Mutating a minibinder against a DUF4192 family protein

The target is a DUF4192 family protein from Micrococcales.

Target sequence: MTFEDLPDTWAAQPLEDPGLAADVVDLLVGHADRLDGCLCLLLLDHDLRLVQPLMVAEVGPERDPWGAREGLLAVLAPLDIGGVLGARGRDGSVLLTDTDRQWHEMLLDVCRHAEVPLLGAYLATPGTVRAFPPPLGAFGDVAS

Starting binder sequence: MLKIRIRFDDNDNRLRIEFEDEDGKVVFKIIISIKSDIKSVEALLDFLEKLVDLADDEVEYNDKEYSKEEFKAAIEILKYILELFALLQ

Predicted complex (target, then binder):
Amino acid sequence: MTFEDLPDTWAAQPLEDPGLAADVVDLLVGHADRLDGCLCLLLLDHDLRLVQPLMVAEVGPERDPWGAREGLLAVLAPLDIGGVLGARGRDGSVLLTDTDRQWHEMLLDVCRHAEVPLLGAYLATPGTVRAFPPPLGAFGDVAS
Amino acid sequence: MLKIRIRFDDNDNRLRIEFEDEDGKVVFKIIISIKSDIKSVEALLDFLEKLVDLADDEVEYNDKEYSKEEFKAAIEILKYILELFALLQ
């Protein structure tokens, strides 16, 4: 199933539920795209409904994550959207690498500077989709 | 100076968009999947209009060059037509 095959009703649902968001990422990030390496951004409106998936191409293991920063910022900054879900697609196992972490940090930086919420970030490998763990500072709220 | 090259690939129903600097080096590539319902096409056209605004001179679509103004005008006409179809539903 591809993006063009999705029923119109899924596009009308807010992507607030993490399980639903992961399922949509799994559907939109095809297995060929994972094998080639990609970065997928799901652009959400102010009701958190999917407006437009966008894929950054040629994001294989040798690609510097921070090299995409300027292009992504230029594209996202003028948009009037409610948030973004990010997904790195790659070959290999679901075990997070330092490069995966750098892609996640780059997405956080871009969304911060574009003033767009990054509502979730995912790793899509051929076997599964998983959420990135929260950034290290996220546990500060728990330890209050 | 930024040049935008857009190619439609009907094998997978995707737009492939490359951003080139003034030396002809591709500095950013994106891929956009097309879904044919009215709301999705309107969203795509809105997004393309904003992308084309990043270009300084011309947009290449399927190996033909168009002025930025010509391409944006076509987008605005398509958006208007889609809005009329949406009102009829």
């Amino acid at each position: 199933m591809t993006f063009e095959d999705l029923p119109d009703t899924w596009a009308a649902q807010p992507l607030e539920d993490p399980g639903l968001a992961a399922d949509v990422v799994d559907l939109l990030v095809g297995h060929a795209d994972r094998l080639d390496g990609c970065l997928c951004l799901l652009l959400l409106d102010h009701d958190l409904r999917l407006v437009q998936p966008l894929m950054v191409a040629e994001v294989g293991p040798e690609r510097d994550p921070w090299g995409a920063r300027e292009g992504l910022l230029a594209v996202l900054a003028p948009l009037d959207i409610g948030g973004v879900l990010g997904a790195r697609g790659r070959d290999g196992s679901v075990l997070l690498t330092d490069t995966d972490r750098q892609w996640h940090e780059m997405l956080l930086d871009v969304c911060r500077h574009a003033e767009v919420p990054l509502l979730g970030a995912y790793l899509a490998t051929p076997g599964t989709v998983r959420a990135f763990p929260p950034p290290l500072g996220a546990f500060g709220d728990v330890a209050s | 100076m930024l040049k935008i090259r857009i190619r439609f690939d009907d094998n997978d129903n995707r737009l492939r968009i490359e951003f080139e600097d003034e030396d002809g080096k591709v500095v950013f590539k994106i891929i956009i999947s097309i879904k044919s319902d009215i709301k999705s096409v309107e969203a795509l056209l809105d997004f393309l209009e904003k992308l084309v605004d990043l270009a300084d001179d011309e947009v290449e679509y399927n190996d033909k060059e168009y002025s930025k103004e010509e391409f944006k005008a076509a987008i605005e006409i398509l958006k208007y037509i889609l809005e009329l179809f949406a009102l009829l539903q």

Every structure and binding outcome described here comes from computational prediction rather than measurement.

Q: With the starting design as the reference, what do the binder mutations K29H and F47K do?

A: Computed binding goes down sharply. In the reference, binder Lys29 on strand 3 forms a salt bridge with target Glu58, and binder Phe47 on helix 1 rests against target Leu43, Leu54, Val75 and Leu79. The mutant cannot be placed reliably on the target. A charge in that hydrophobic patch is a plausible cause, though K29H may contribute.

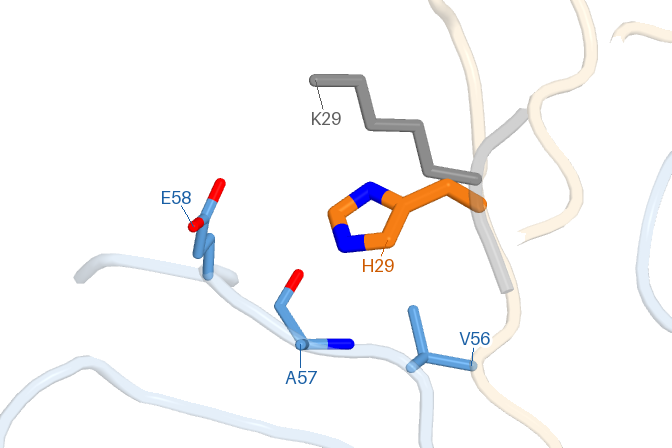
K29H beside target Val56, Ala57 and Glu58, with the old side chain gray, the new one orange and target residues blue. Only one of the repeated predictions is pictured each time, with dashes for its possible hydrogen bonds; a bond that most other predictions lack is treated as absent in the text.

Q: How does a mutant with R14K and K29I fare?

A: The pair is expected to hurt. Binder Arg14 on strand 2 pairs with target Asp33, whereas the shorter lysine finds no lasting partner. Binder Ile29 keeps the backbone hydrogen bond to target Ala57 but has no charge to offer Glu58. Binder Arg16 picks up that glutamate, apparently without making up for the losses.

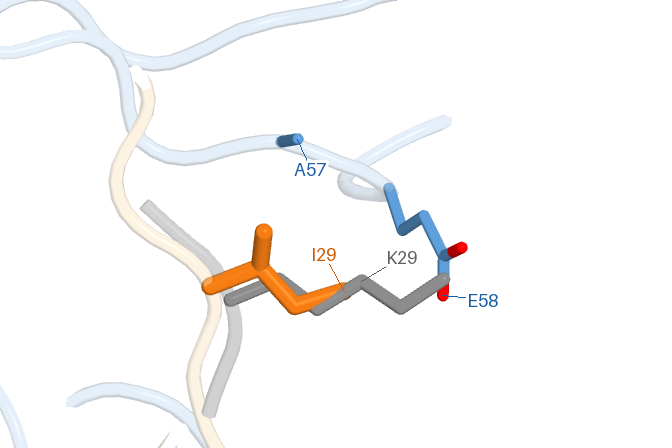
K29I next to target Ala57 and Glu58.

Q: What happens with D12E in a loop and A43P in helix 1?

A: Computed binding goes down. Binder Asp12 only grazes target Glu4, and its replacement makes no consistent contact. Binder Pro43 touches target Val51 just as alanine does. Proline may strain the helix, and the binder also loses contacts with target Phe3 and Glu4.

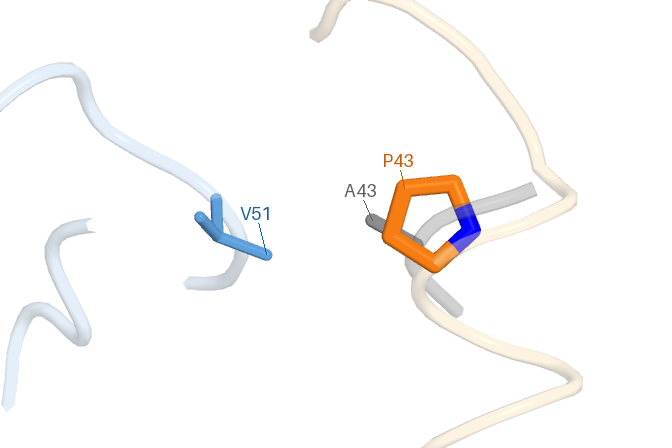
A43P with target Val51.

Q: What comes of introducing two tyrosines, I30Y and D37Y?

A: Together they are expected to hurt. On strand 3, binder Tyr30 still meets target Leu54 and Val56, adding Val75 and a hydrogen bond to the Gly71 backbone. Binder loop residue 37 trades a like-charge encounter with target Asp8 for packing against Trp10, Leu28 and Pro53. These apparent gains do not explain the result, although contacts with target Phe3 and Glu4 disappear elsewhere.

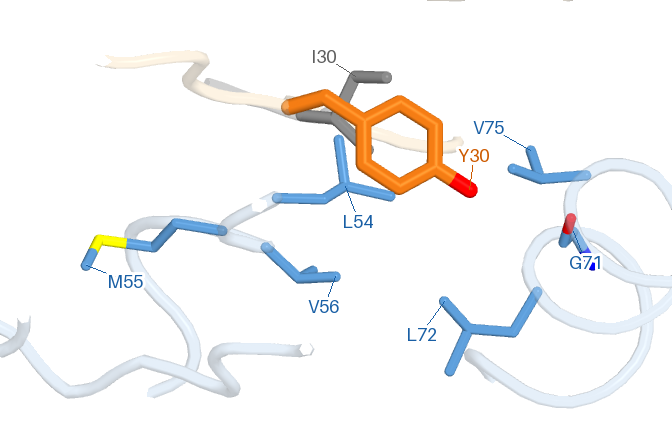
I30Y among target Leu54, Val56, Gly71 and Val75.

Q: How do F28G, K35R and A43S affect the design?

A: They bring computed binding down. Glycine removes the strand 3 ring that lies against target Val56, Gly71 and Leu72. Binder Arg35, in a loop, keeps target Phe3 and bonds to the Leu50 backbone, but gives up lysine's other contacts, including a salt bridge to Asp8. Binder Ser43 hardly reaches target Val51. Any of these losses could matter.

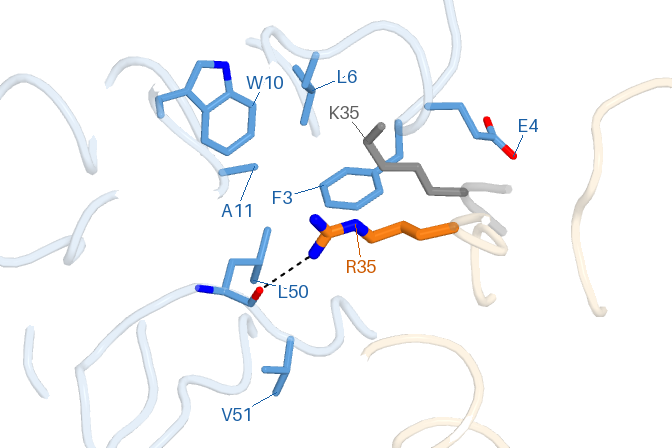
K35R near target Phe3, Glu4, Leu6, Trp10 and Leu50.

Q: What about F28H with K35I?

A: This combination is also expected to hurt. Binder His28 leaves phenylalanine's hydrophobic partners and merely brushes target Arg63. Binder Ile35 shifts to target Leu50 and Pro53 and cannot pair with Asp8. Both mutants at these positions suggest that the reference benefits from Phe28, Lys35 or both.

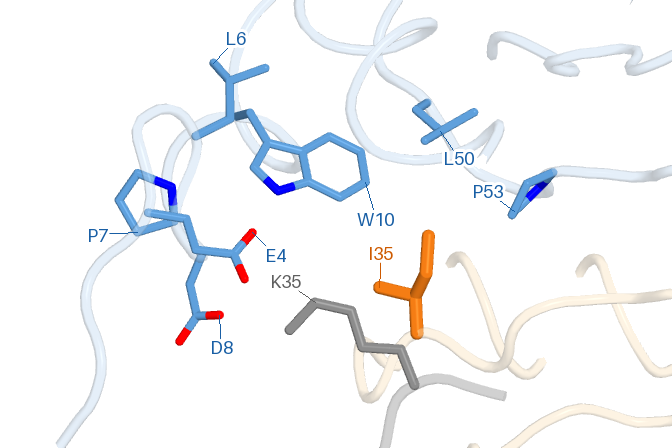
K35I with target Asp8, Trp10, Leu50 and Pro53.

Q: What follows from D37K and L54W in the binder?

A: Computed binding goes down steeply. Lysine should relieve the repulsion between binder Asp37 and target Asp8, yet no dependable complex emerges. Binder Leu54 on helix 1 sits against target Ala74 and Val75, where tryptophan may be too bulky, but the two effects cannot be separated.

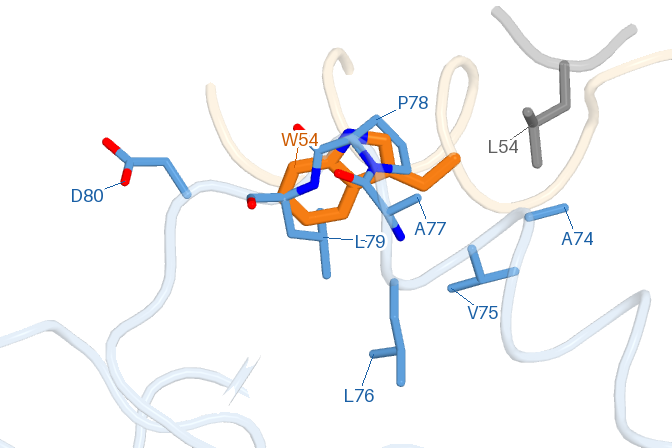
L54W overlaid on the reference pose, near target Ala74, Val75 and Pro78.

Q: What is the effect of I31K and S33P, both on strand 3?

A: They are expected to help greatly, and this mutant becomes the reference. Binder Lys31 retains the backbone hydrogen bond with target Met55 and now lies against Met55 as well as Ala57. Binder Pro33 keeps target Phe3, adds Pro53 and makes a backbone hydrogen bond to Gln52. Lysine's long stem can pack while its charge stays exposed, and proline may hold the strand in a suitable shape. Neither can be credited alone.

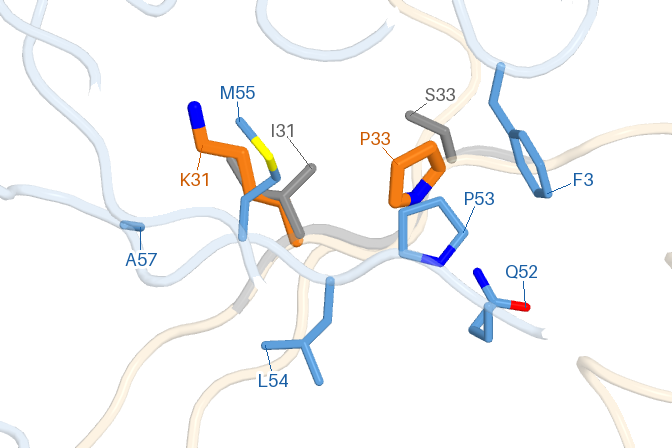
I31K and S33P along target Phe3, Gln52, Pro53, Met55 and Ala57.

Q: How does the new reference respond to K31R and L44I?

A: Its computed binding goes down a long way. Binder Arg31 gains salt bridges to target Asp33 and Glu58 but stops packing against Met55, while binder Ile44 on helix 1 settles against target Gln52. The helix also loses contacts with target Leu43, Val75 and Leu79, so lost packing may outweigh the new charge pairs.

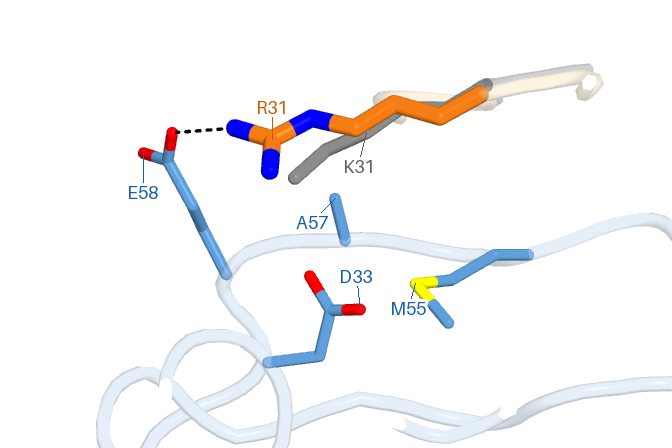
K31R near target Asp33, Met55, Ala57 and Glu58.

Q: What do K29M, K31M and L54D do together?

A: They are expected to hurt badly. Both methionines preserve the backbone pairing, but binder residue 29 loses its salt bridge to target Glu58, and binder residue 31 its packing against target Met55. Binder Asp54 scarcely meets the target, probably because a short, charged side chain is poorly suited to target Ala74 and Val75.

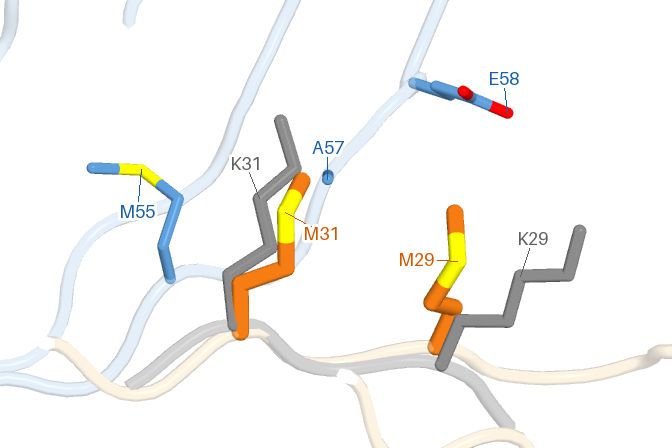
K29M and K31M beside target Met55, Ala57 and Glu58.

Q: Where do I30L and I34N take the design?

A: Computed binding goes down markedly. Binder Leu30 meets target Val56 as isoleucine does, and binder loop residue 34 loses only a faint touch on target Phe3 and Glu4. These local changes explain little. Nearby, binder Pro33 lets go of target Phe3 and Gln52, which suggests a shift at the strand's end.

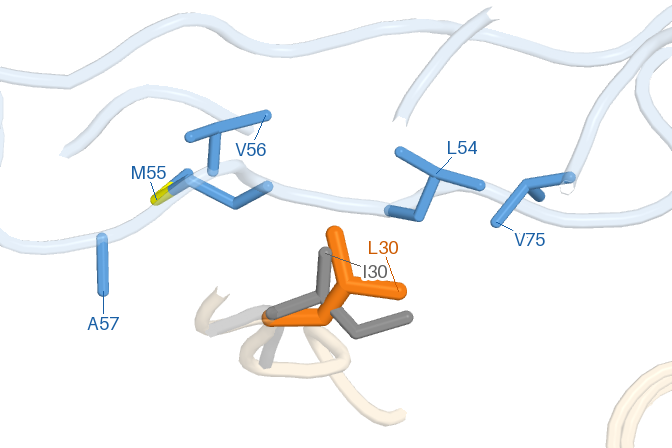
I30L among target Leu54, Val56 and Val75.

Q: What if the binder carries S36N, L51K and L54F?

A: This mutant is expected to hurt binding severely, and its position on the target is uncertain. In the reference, binder loop residue Ser36 hydrogen-bonds to target Glu4, while binder Leu51 and Leu54 on helix 1 both touch target Val75. Adding charge and bulk around that valine may disrupt the fit.

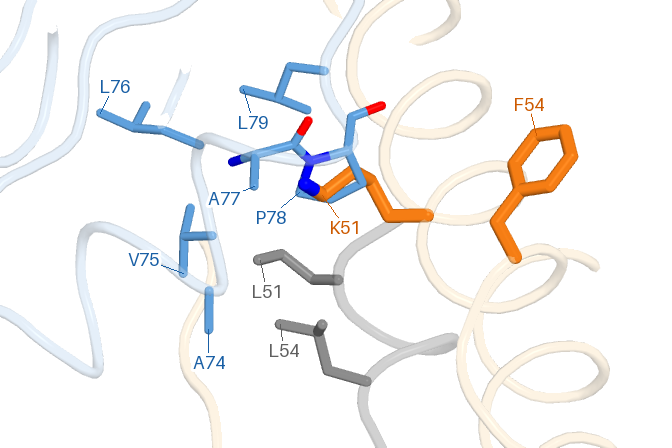
L54F and L51K overlaid on the reference pose, near target Ala74, Val75 and Leu79.

Q: How do K31M, P33L and F47I compare with the reference?

A: Computed binding goes far down. Binder Met31 reproduces lysine's contacts, but binder Leu33 lacks the backbone hydrogen bond to target Gln52. Binder Ile47 keeps target Leu43 and Gln52 while losing Leu54, Val75 and Leu79. The cost may come from giving up proline's rigidity, from altered helix packing, or from both.

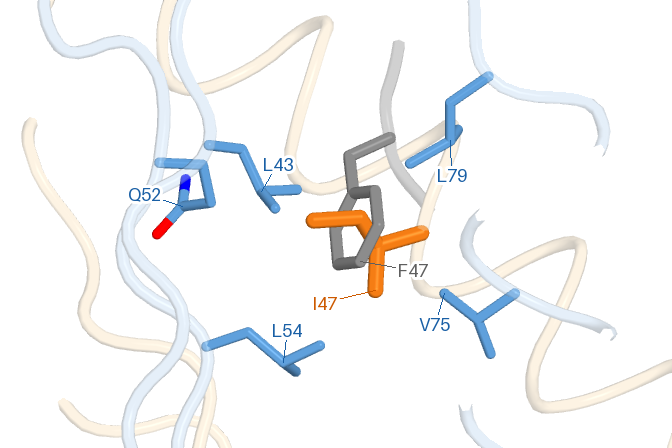
F47I facing target Leu43, Gln52, Leu54, Val75 and Leu79.

Q: What results from K31R, K35Q and L54I?

A: The set is expected to hurt considerably. Binder Arg31 again reaches target Glu58 while losing its packing against Met55. Binder Gln35 abandons target Phe3, Glu4, Leu6 and Asp8, and binder Pro33 loses contacts too. Binder Ile54 keeps leucine's partners and adds target Pro78, so the contacts point more toward the strand and loop.

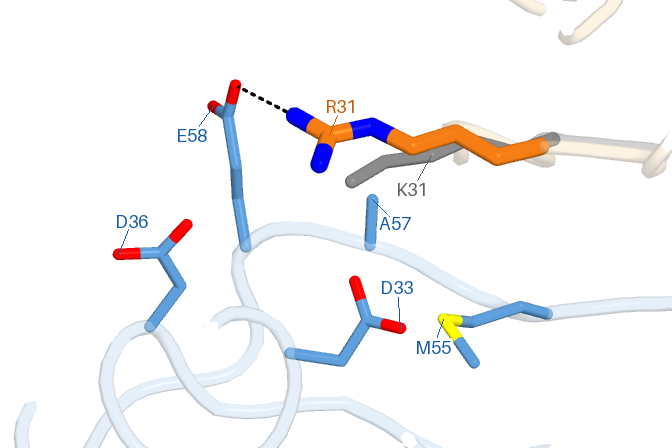
K31R with target Asp33, Met55, Ala57 and Glu58.

Q: And K35L combined with L44I?

A: Computed binding goes down sharply. Binder Leu35 only skims target Trp10 and Pro53, with no bridge to Asp8, and binder Ser36 loses its hydrogen bonds to target Glu4. Binder Ile44 again meets target Gln52. Both mutants containing L44I also separate binder Phe47 from target Leu43, so this conservative mutation may carry its own cost.

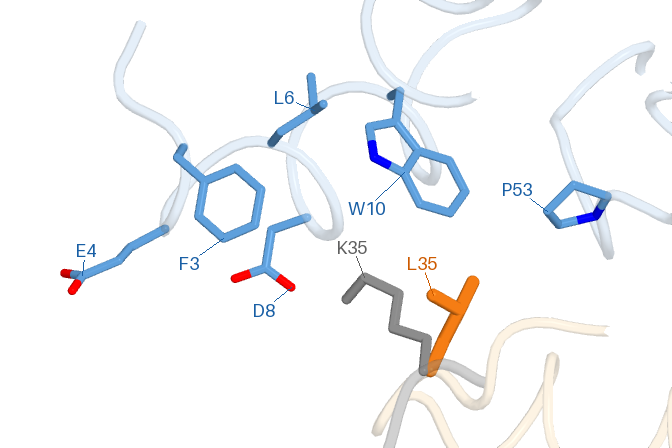
K35L near target Glu4, Asp8, Trp10 and Pro53.

Q: What happens with the smaller side chains of K29T, F47T and K50A?

A: Computed binding goes up, and all three mutations enter the reference. Binder Thr29 keeps the backbone bond to target Ala57, while binder Arg16 takes over the salt bridge to target Glu58. On helix 1, Thr47 touches only target Gln52 and Leu54, and Ala50 meets target Val75 where lysine met Leu79.

Binder Phe28 also moves off target Val56, Gly71 and Leu72 and onto Gly67. Smaller side chains may let the binder settle differently, and threonine generally suits a strand. Evidently position 47 does not need an aromatic ring in this setting.

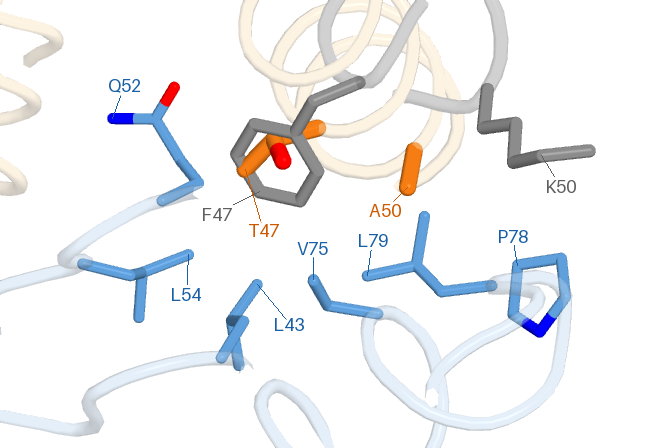
F47T and K50A opposite target Gln52, Leu54, Val75 and Leu79.

Q: What do I30Y and I32L do on strand 3?

A: They are expected to help, and the mutant becomes the reference. Binder Tyr30 lies against target Leu54 and Val56, and binder Leu32 against target Leu54, just as the isoleucines do. Binder Thr47 loses target Gln52, so the contacts do not explain the gain. I30Y appeared earlier in a less favorable mutant, suggesting that its companion mutation or the surrounding sequence matters.

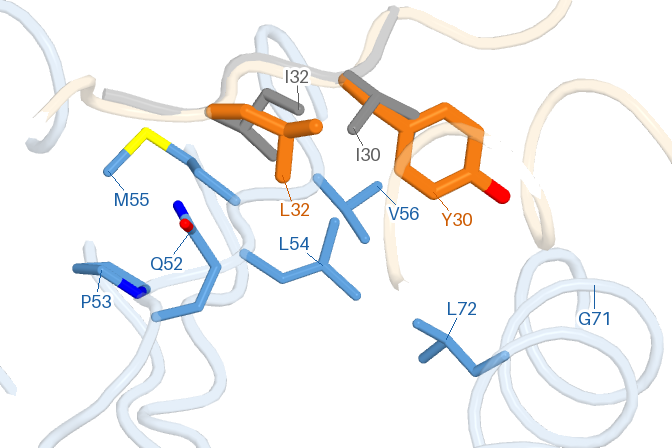
I30Y and I32L along target Gln52, Leu54 and Val56.

Q: How does the design fare with D37P and A43M?

A: Its computed binding goes down. Binder Pro37 reaches target Trp10, where aspartate has no regular partner. Binder Met43 extends beyond target Val51 to Gln52, Leu79 and Ile81. The added contacts do not account for the decline, though loop strain or crowding under the helix could.

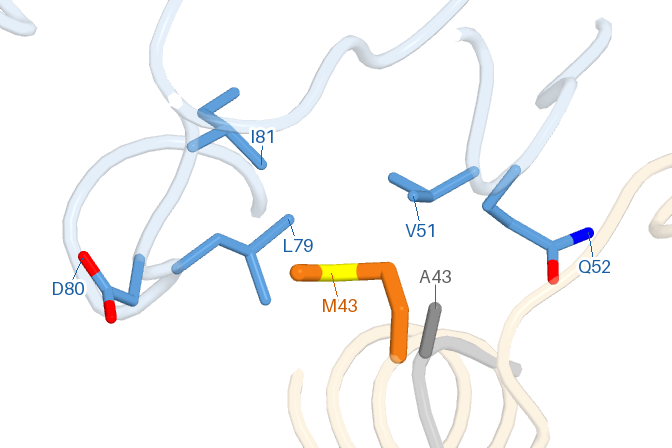
A43M among target Val51, Gln52, Leu79 and Ile81.

Q: What is the outcome of R14Q and Y30P?

A: They are expected to hurt a great deal. Binder Gln14 cannot keep the salt bridge to target Asp33, although binder Lys31 takes up that partner. Binder Pro30 makes only glancing contact with target Leu54, Met55 and Val56. Proline lacks a backbone NH and probably distorts the middle of the paired strand, unlike Pro33 farther along.

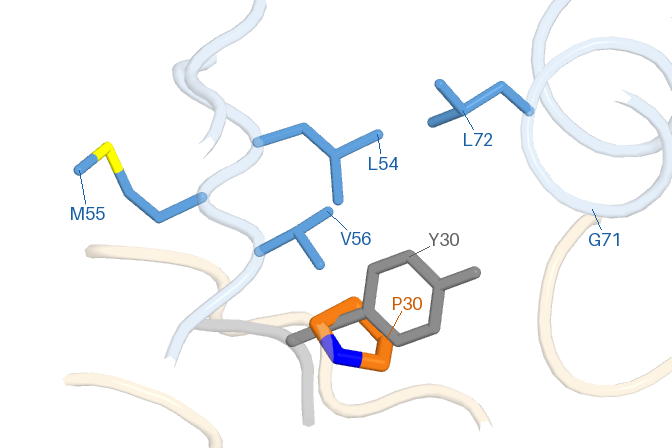
Y30P beside target Leu54, Met55 and Val56.

The best design overall carries K29T, I30Y, I31K, I32L, S33P, F47T and K50A. Its computed binding is far above that of the start, and its interface is predicted with confidence.

Final binder sequence: MLKIRIRFDDNDNRLRIEFEDEDGKVVFTYKLPIKSDIKSVEALLDTLEALVDLADDEVEYNDKEYSKEEFKAAIEILKYILELFALLQ

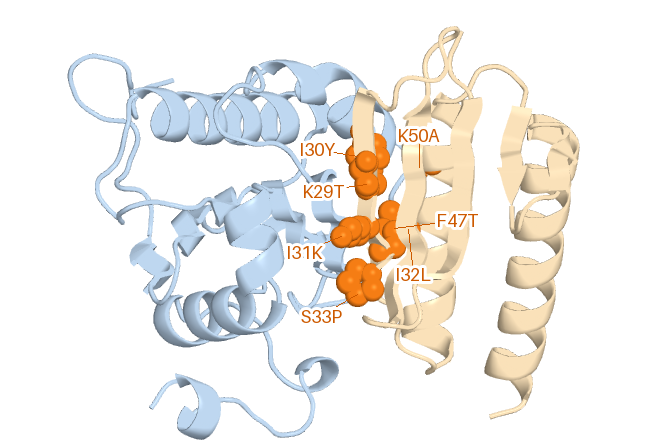
The whole final complex, with the target pale blue, the binder pale orange and side chains that differ from the start as orange spheres.

The predictions favor a binder that pairs its strand 3 with the target's strand, through backbone hydrogen bonds from binder positions 29 and 31 to target Ala57 and Met55. The preferred stretch has threonine at 29, lysine at 31 and proline at 33, the last against target Gln52 and Pro53. Between them, binder Tyr30 and Leu32 supply hydrophobic surface over target Leu54 and Val56, and binder Phe28 lays its ring against target Gly67 and Ala68. Because the mutations come in groups, the support is for these combinations.

On helix 1, the predictions favor small side chains at 43, 47 and 50, facing target Val51, Leu54 and Val75 respectively. They also favor leucine at 44 beside target Gln52, and leucines at binder 51 and 54 against target Val75. On strand 2, arginines at 14 and 16 complement target Asp33 and Glu58. Every mutant replacing binder Lys35 fares worse, although that residue is not among the final design's main contacts.

The predictions argue against charges on the helix face at binder 47, 51 and 54, large rings at binder 54, proline at 30 or 43, and removal of Phe28 or Arg14. Extra contacts or salt bridges alone are a poor guide, since several mutants gain them while computed binding goes down.